Mutating a minibinder against a chemoreceptor zinc-binding domain protein

The target is a chemoreceptor zinc-binding domain-containing protein from Burkholderiales, and the binder is a 76-residue minibinder. Every structure and binding outcome here is a computed prediction, and none comes from an assay.

Target sequence: MGFFSRFFGTGDRADKKRPAQPDADAGAEEMGLDSRLAAQILAEIDIDTAIAAHENWKLRLLNYLDGKSDEDLRPEVICEDGRCDLGKWLHGPGRERLGKYPAFTVLVAQHKYFHVQASTVVAQAQSGNEAEARRVLNGSYRLASNQVVLMLKALKKGLGVR

Starting binder: ETVREFALRNMERFKEYFEILLESGVFTPEEILEILREKFRRIEEYGIPIFGAEEIYREARDELLREIEEYIERNR

In silico complex, binder last:
């Protein structure tokens, strides 16, 4: 029973409604995490900064759609999830430390989906489809963003950061 | 929450990081100082300092780094 099995629940409960949150005050032994592993991860990435950076994408996209931005946003660059600091960690050190856990694979996939959705907003705007761009921003983009943020918060909690 | 309170609370999490990294036994205090400096460098690159509170944020950052440097000197 590793960190990620608590984070997502185990397969024996897959058919039922699964609350996403672990017990808030569960002991460290119950978590099964090595404090040295947690320290190495915290040294490699600032999870709060990653959350803030991904939350900031909504403002960047809104300003772009509203004509208030001078950014040269390129969908072909935005969809590349490995360019941001979180993405670099997920495809590098994060995979080495946590890559065998199914929950880590889900996080990588959700992060990629987030970047694809952000890319779609920009591509639609550049094609003259502003209504569709705003629909994506308020729909699938918003859902992807919320999911990535939720999973990063759960990762932070599982590492023992208060 | 005022932007001042947010900036100071954000800095409080870096005090927590220092304590966790130190207690783990993985890193020396000097190594942790460099880890935090790199994290702060990345924050400046992202442009995430609180809009309208950049000076307050930077002052709190510099004070934290000074406190850590003093800790290192006391325990050298």
């Amino acid at each position: 029973m590793g960190f990620f099995s608590r984070f997502f629940g185990t397969g024996d409960r897959a058919d039922k409604k699964r609350p996403a949150q672990p017990d808030a005050d569960a002991g460290a032994e119950e978590m099964g995490l090595d404090s040295r592993l947690a320290a190495q991860i915290l040294a490699e990435i600032d999870i709060d900064t990653a959350i803030a950076a991904h939350e900031n994408w909504k403002l960047r996209l809104l300003n772009y759609l509203d004509g208030k931005s001078d950014e040269d946003l390129r969908p072909e660059v935005i969809c590349e999830d490995g360019r941001c600091d979180l993405g670099k960690w997920l495809h590098g050190p994060g995979r080495e430390r946590l890559g065998k856990y199914p929950a880590f694979t889900v996080l990588v996939a959700q992060h990629k989906y987030f970047h694809v959705q952000a890319s779609t907003v920009v591509a639609q705007a550049q094609s003259g489809n502003e209504a569709e761009a705003r629909r994506v921003l308020n729909g699938s983009y918003r859902l992807a963003s919320n999911q990535v943020v939720l999973m990063l918060k759960a990762l932070k909690k599982g590492l023992g950061v208060r | 929450e005022t932007v001042r309170e947010f900036a100071l609370r954000n800095m409080e999490r870096f005090k927590e990081y220092f304590e966790i990294l130190l207690e783990s036994g993985v890193f020396t205090p000097e190594e942790i100082l460099e880890i935090l400096r790199e994290k702060f460098r990345r924050i400046e690159e992202y442009g995430i300092p609180i809009f309208g509170a950049e000076e307050i944020y930077r002052e709190a950052r510099d004070e934290l780094l000074r406190e850590i440097e003093e800790y290192i000197e006391r325990n050298r």

The site is mostly helical. On the target, it takes in a largely nonpolar stretch around Ala39, Leu42 and Ala43, the acidic Asp46 and Asp48, nearby Asp85, and a tail ending in Val161 and Arg162. Each step mutates the binder and compares the result with the working design, the best so far.

Step 1. Problem: Before Phe14→Val goes on the order sheet, is it predicted to hurt binding? Solution: Yes, badly. Phe14, in the binder's first helix, only grazes the target's Asp46, yet with valine no reliable complex emerges. So light a contact explains little; the large ring may support the binder's own packing.

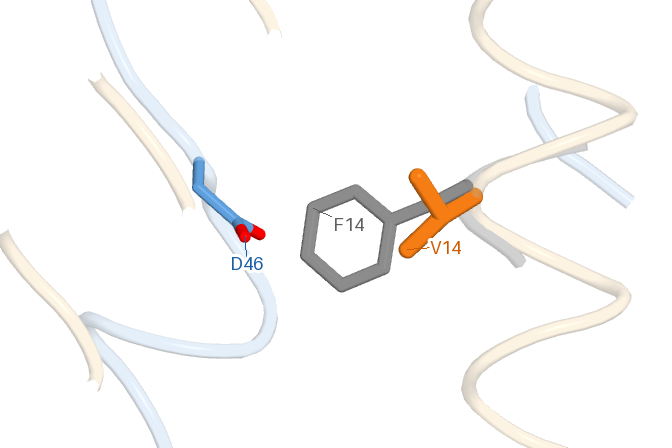
Phe14→Val overlaid on the earlier pose near the target's Asp46, with the old side chain gray, the new one orange and target residues blue. Here and below, any dashes link polar atoms that lie close in one sampled model; the text goes by what most predictions agree on, which may be fewer bonds.

Step 2. Problem: After Ile35→Met, how well is the binder expected to bind? Solution: Probably far less well. Ile35, in the second helix, rests against the target's Ala43, and the variant finds no convincing placement. Methionine is also nonpolar, so this spot may depend on isoleucine's compact, branched shape.

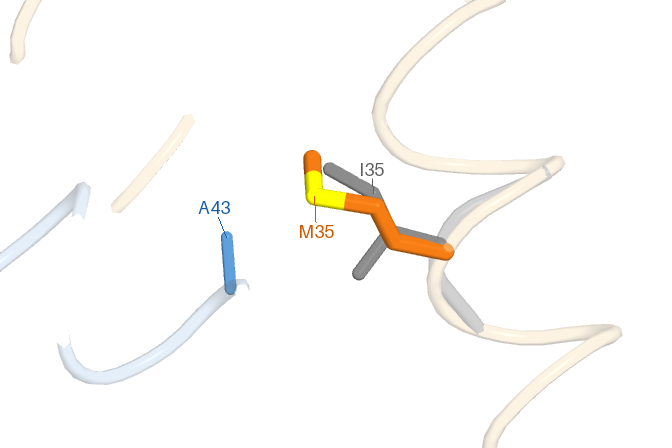
Ile35→Met overlaid on the earlier pose beside the target's Ala43.

Step 3. Problem: If Lys39→Ile were made, would predicted binding suffer? Solution: Yes, severely. From the second helix, Lys39 donates a hydrogen bond to the backbone of the target's Leu42. Isoleucine's side chain cannot do that, which may be why the docking becomes uncertain.

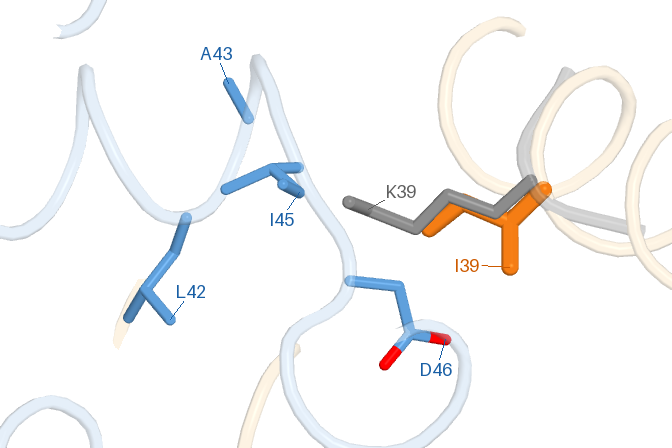
Lys39→Ile on the earlier pose, with the target's Leu42, Ala43, Ile45 and Asp46.

Step 4. Problem: Is Phe14→Tyr + Tyr17→Val + Leu21→Lys predicted to hurt binding? Solution: Yes, greatly, and no dependable pose remains. In the working design's first helix, Phe14 brushes the target's Asp46, Tyr17 hydrogen-bonds to its Asp46 and Asp48 and leans on its Val161, and Leu21 covers its Ala39. Losing the Tyr17 hydroxyl or putting charge on a nonpolar patch could each be costly, but the mutations cannot be separated.

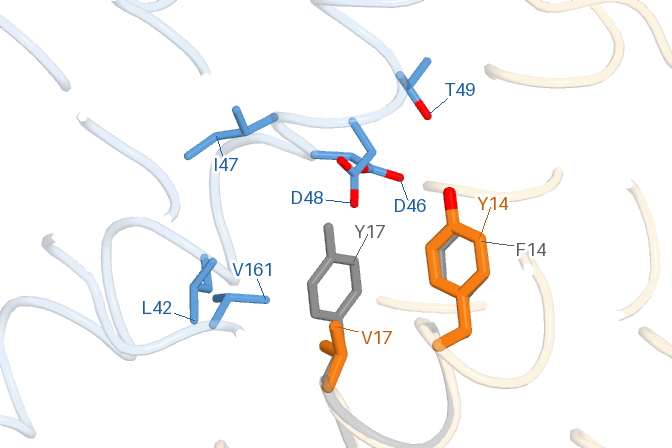
Tyr17→Val and Phe14→Tyr on the earlier pose, near the target's Leu42, Asp46, Asp48 and Val161.

Step 5. Problem: With Phe27→Lys, how does predicted binding compare? Solution: It is probably much weaker. Phe27 reaches from a binder loop to lie across the target's Ala39, Gln40 and Ala43. The lysine variant has no trustworthy pose, plausibly because a flexible, charged chain cannot replace a broad nonpolar ring.

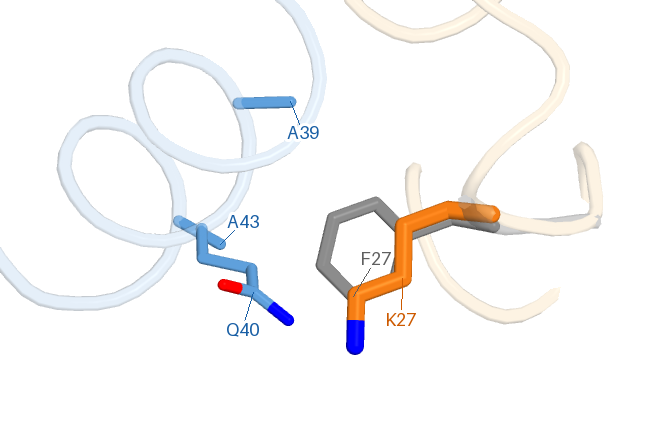
Phe27→Lys on the earlier pose, against the target's Ala39, Gln40 and Ala43.

Step 6. Problem: Would Ile50→Pro weaken the modelled binding? Solution: No, it would improve it. Neither residue at this loop position keeps contact with the target, but the binder's Tyr46 gains a hydrogen bond to the backbone of the target's Asp85. Proline restricts backbone motion and may help by steadying the loop. It joins the working design.

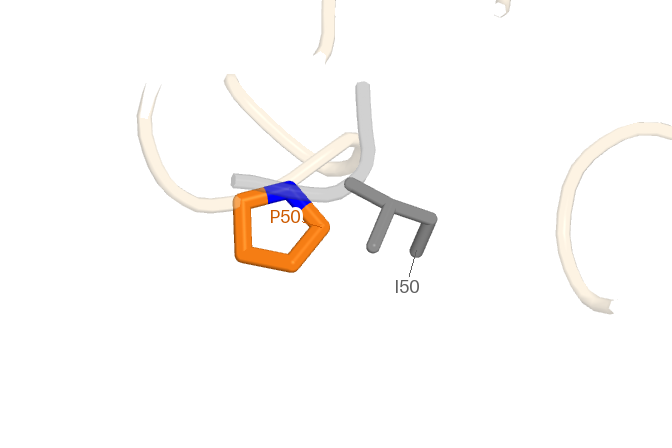
Ile50→Pro, with the old binder laid onto the new pose and no target residue close enough to draw.

Step 7. Problem: Before ordering Lys15→Met + Leu21→Ile + Ile48→Val, should we expect binding to suffer? Solution: Yes, heavily. In the working design, Lys15 touches the target's Phe3, Leu21 its Ala39, and the loop residue Ile48 its Thr49. The variant cannot be placed with confidence. Two of the swaps look conservative, though they alter shape or reach, and no single one can be blamed.

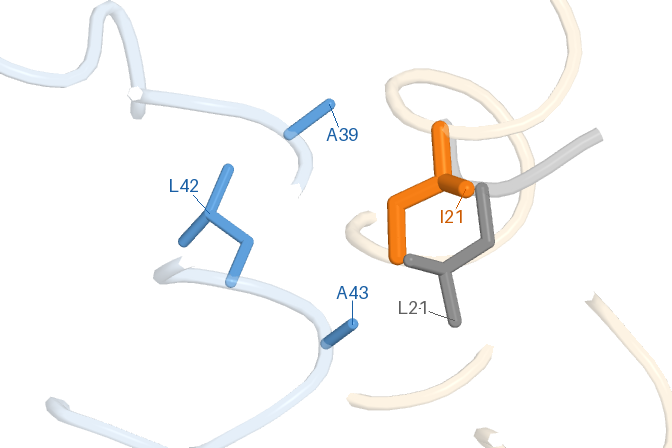
Leu21→Ile near the target's Ala39, Leu42 and Ala43.

Step 8. Problem: After Met11→Pro + Glu16→Arg, what does the prediction say about binding? Solution: Probably better than before. Both sit in the first helix, where position 11 stays clear of the target. Glu16 contacts the target's Arg162 and hydrogen-bonds to its backbone; Arg16 instead bonds to the backbone of the target's Gly160 and rests on its Val161. The binder's Phe14 settles against the target's Asp46, while the backbone bond from step 6 disappears. Either mutation could supply the gain, and both carry forward.

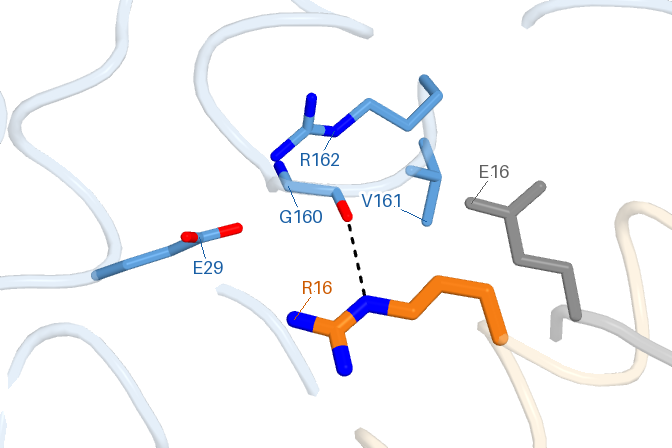
Glu16→Arg with the target's Glu29, Gly160, Val161 and Arg162.

Step 9. Problem: If Ser24→Leu were made, would computed binding suffer? Solution: Yes, sharply. Ser24, late in the first helix, skims the target's Ser35, Arg36 and Ala39. With leucine there is no credible docked arrangement, which suggests too little room for a bulky side chain.

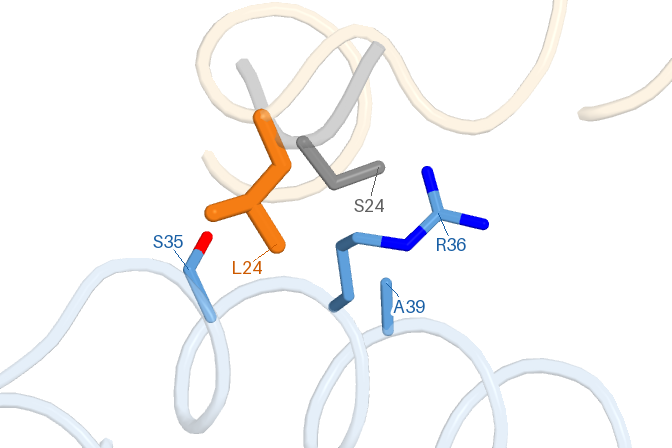
Ser24→Leu on the earlier pose, facing the target's Ser35, Arg36 and Ala39.

Step 10. Problem: Is Asn10→Thr + Arg16→Glu + Tyr46→Ser predicted to hurt binding? Solution: No, it helps a great deal. The restored Glu16 trades arginine's bond to the target's Gly160 for a salt bridge and backbone hydrogen bond with its Arg162, still touching its Val161. Ser46, in the second helix, gives up tyrosine's contacts with the target's Ala53 and Asp85, and position 10 has no lasting contact either way. Meanwhile, the binder's Phe6 comes to lie on the target's Asp48, Thr49 and Ala52. The charge pairing and new packing are plausible contributors, but credit belongs to the set, which becomes the working design.

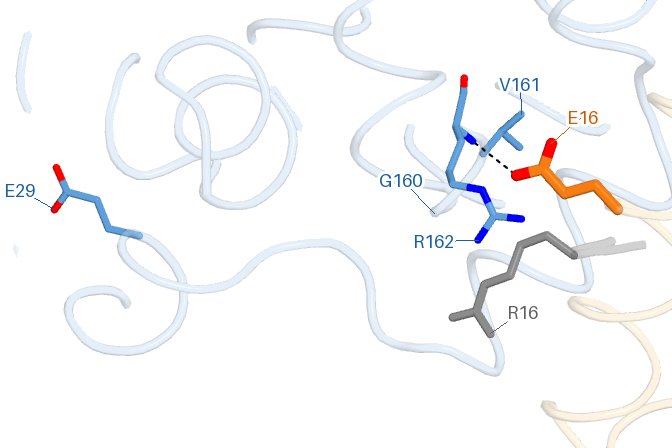
Arg16→Glu with the target's Glu29, Gly160, Val161 and Arg162.

Step 11. Problem: After Val3→Glu, how well should the binder bind in the model? Solution: Probably less well. Val3, at the start of the first helix, hardly reaches the target's Asn56, whereas glutamate packs against it and forms a hydrogen bond. These contacts do not explain the loss, and they show that an added bond need not improve a design.

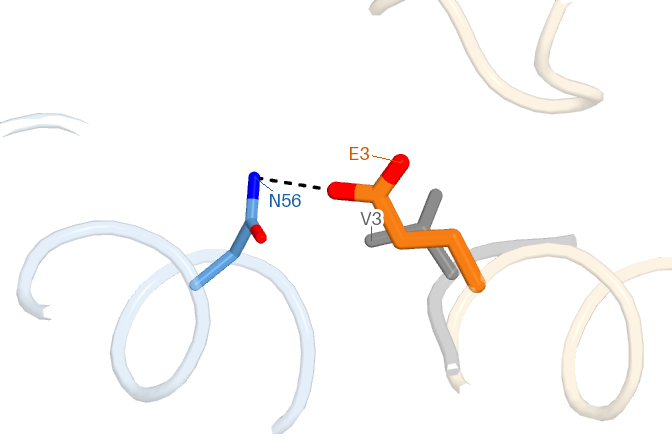
Val3→Glu beside the target's Asn56.

Step 12. Problem: Would Val3→Glu + Ile48→Leu + Phe51→Pro lower predicted binding? Solution: Yes, by a wide margin, leaving no reliable pose. In the working design, Val3 grazes the target's Asn56, and loop residues Ile48 and Phe51 make no sustained target contact. Glu3 is already unfavorable alone, and the other mutations may disturb the loop's shape.

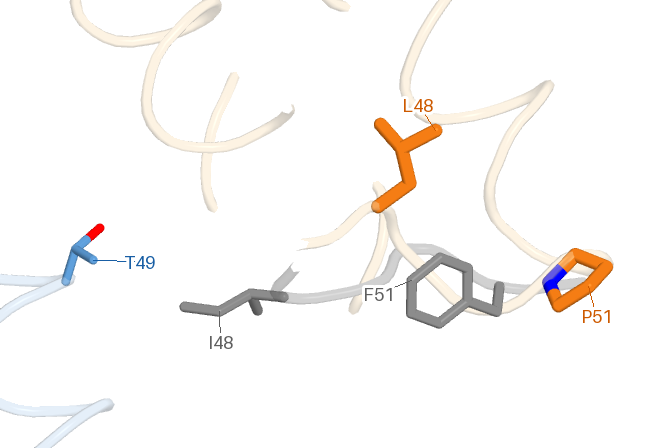
Ile48→Leu and Phe51→Pro on the earlier pose, near the target's Thr49.

Step 13. Problem: Before Lys15→Arg + Ile48→Leu + Phe51→Pro is ordered, is it expected to hurt binding? Solution: Yes, binding suffers. None of these positions holds a target contact before or after. Yet the binder's Glu16 loses its packing on the target's Val161, and its Tyr17 and Leu21 slip off the target's Leu42. The mutations seem to act indirectly, perhaps by shifting the first helix.

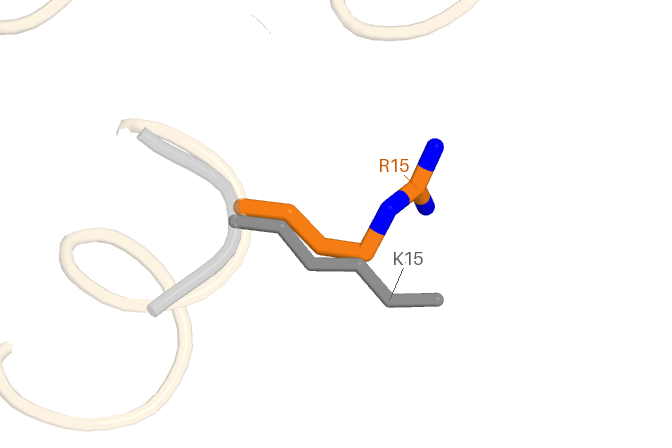
Lys15→Arg, with no target residue close enough to draw.

Step 14. Problem: With Val3→Glu + Ile48→Leu, how strong is the predicted binding? Solution: Probably far weaker than before. Glu3 has no stable partner here. Leu48 newly reaches the target's Ala53 and Asn56, and the binder's Ile43 meets the target's Thr49, but the binder's Phe6 leaves the target's Asp48, Thr49 and Ala52. The new packing appears to be a poor exchange.

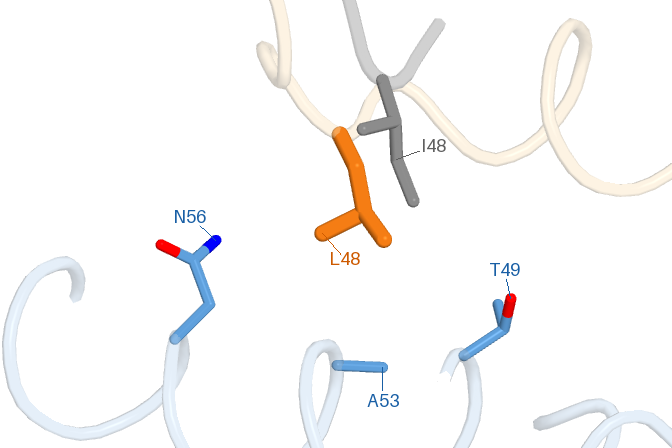
Ile48→Leu with the target's Thr49, Ala53 and Asn56.

Step 15. Problem: If Val3→Glu + Lys15→Arg + Ile48→Leu were made, would modelled binding suffer? Solution: Yes, though less than in step 14. Glu3 hydrogen-bonds to the target's Asn56, Leu48 just brushes its Thr49, and Arg15 stays off the interface. As in step 13, the binder's Glu16, Tyr17 and Leu21 lose packing on the target's Val161 and Leu42, which may account for the decline.

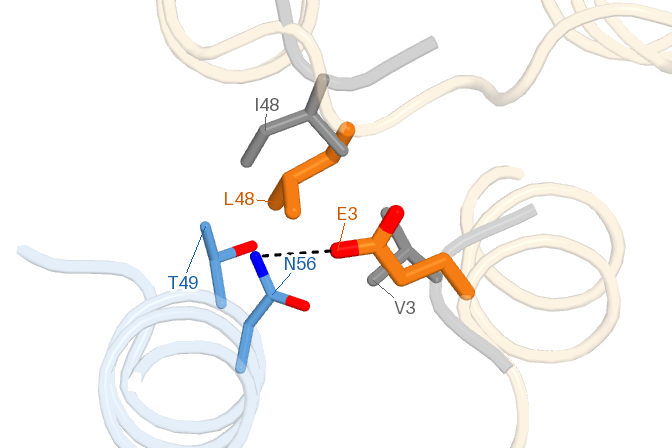
Val3→Glu and Ile48→Leu with the target's Thr49 and Asn56.

Step 16. Problem: Is Arg13→Asp + Leu21→Phe + Val26→Ile predicted to hurt binding? Solution: Yes, drastically, and no convincing complex forms. Arg13, in the first helix, makes salt bridges with the target's Asp46 and Asp48 and a hydrogen bond to its Thr49, so aspartate would probably be repelled. Leu21 fits against the target's Ala39 and Leu42, and loop residue Val26 against its Arg36 and Ala39, where larger side chains could crowd. The individual effects are unknown.

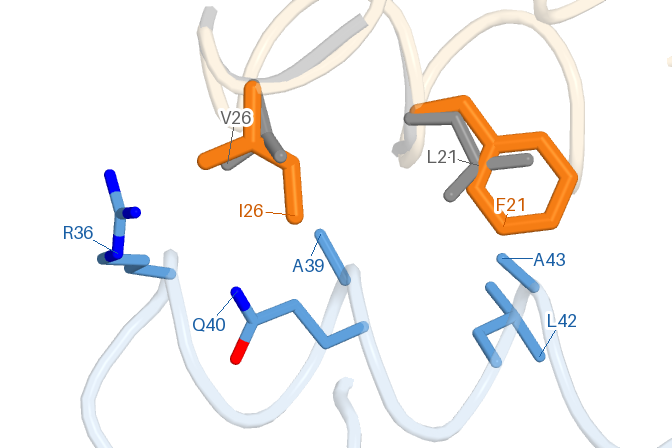
Val26→Ile and Leu21→Phe on the earlier pose, near the target's Arg36, Ala39 and Leu42.

Step 17. Problem: After Ile48→Leu alone, how well is the binder expected to bind? Solution: Probably about as well as before. Leucine touches the target's Ala53, where isoleucine has no regular contact, but brings no clear benefit and is not kept. The losses in steps 12 to 15 therefore seem to require the accompanying mutations, alone or combined with Leu48.

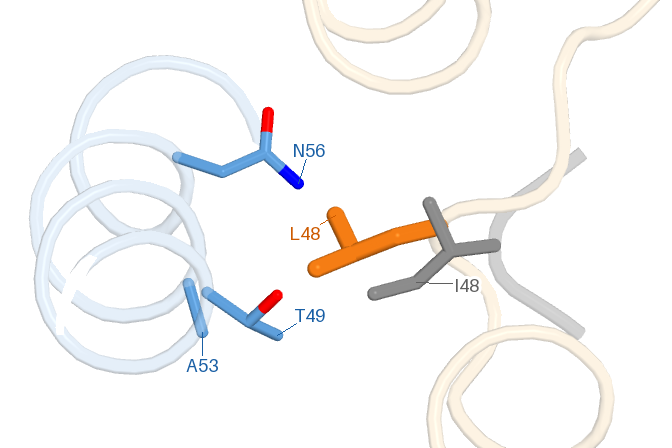
Ile48→Leu near the target's Thr49, Ala53 and Asn56.

Step 18. Problem: Would Glu16→Arg + Tyr17→Phe + Lys39→Met weaken predicted binding? Solution: Yes, greatly, with no dependable pose left. Arginine puts a like charge near the target's Arg162. Phenylalanine lacks the hydroxyl that bonds to the target's Asp46 and Asp48, and methionine lacks the amine that bonds to the backbone of its Leu42, Ala43 and Ile45. Since Arg16 is compatible with the improvement in step 8, the lost hydrogen bonds are likelier causes, though this remains an inference.

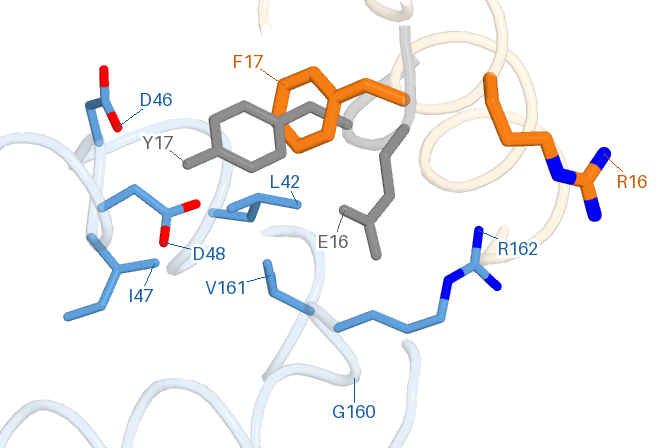
Tyr17→Phe and Glu16→Arg on the earlier pose, near the target's Asp46, Asp48, Val161 and Arg162.

The best design overall comes from step 10. It differs from the start by Asn10→Thr + Met11→Pro + Tyr46→Ser + Ile50→Pro, none of which leaves a residue in steady contact with the target. Its interface is modelled with confidence, and its predicted binding is far better than the starting design's.

Final binder: ETVREFALRTPERFKEYFEILLESGVFTPEEILEILREKFRRIEESGIPPFGAEEIYREARDELLREIEEYIERNR

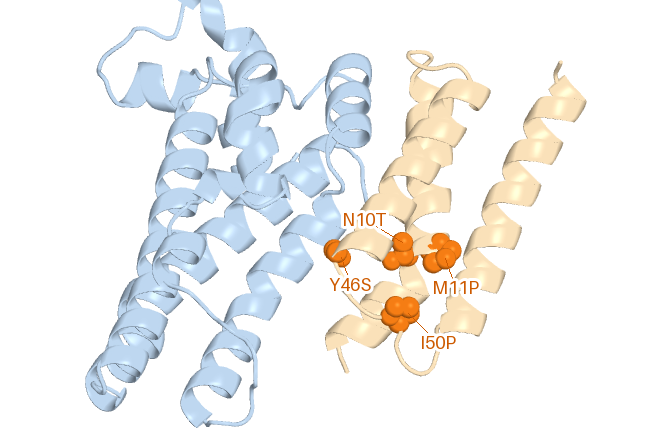
The whole final complex, with the target pale blue, the binder pale orange and side chains that differ from the start as orange spheres.

Against this target, the predictions favor a polar center that complements the target's Asp46 and Asp48, with a positive side chain at binder position 13 and tyrosine's ring and hydroxyl at 17. They also favor a hydrogen-bond donor such as Lys39 reaching the target's backbone around Leu42 to Ile45. In the best model, the binder's Glu16 pairs with the target's Arg162, and the binder's Arg42 with the target's Asp85, although close to its like-charged Lys88.

Around that center, the predictions favor closely fitting nonpolar side chains. The binder's Ile20, Leu21, Val26, Phe27 and Ile35 cover the target's Ala39, Leu42, Ala43 and Val161, while its Phe6 lies by the target's Thr49 and Ala52 and its Phe14 by the target's Asp46. Proline is favored at binder position 50.

The predictions argue against shrinking the binder's Phe14, enlarging Ser24, putting lysine at 27, methionine at 35 or glutamate at 3, and removing the amine of Lys39. They also disfavor combinations that add peripheral contacts while loosening the packing already in place.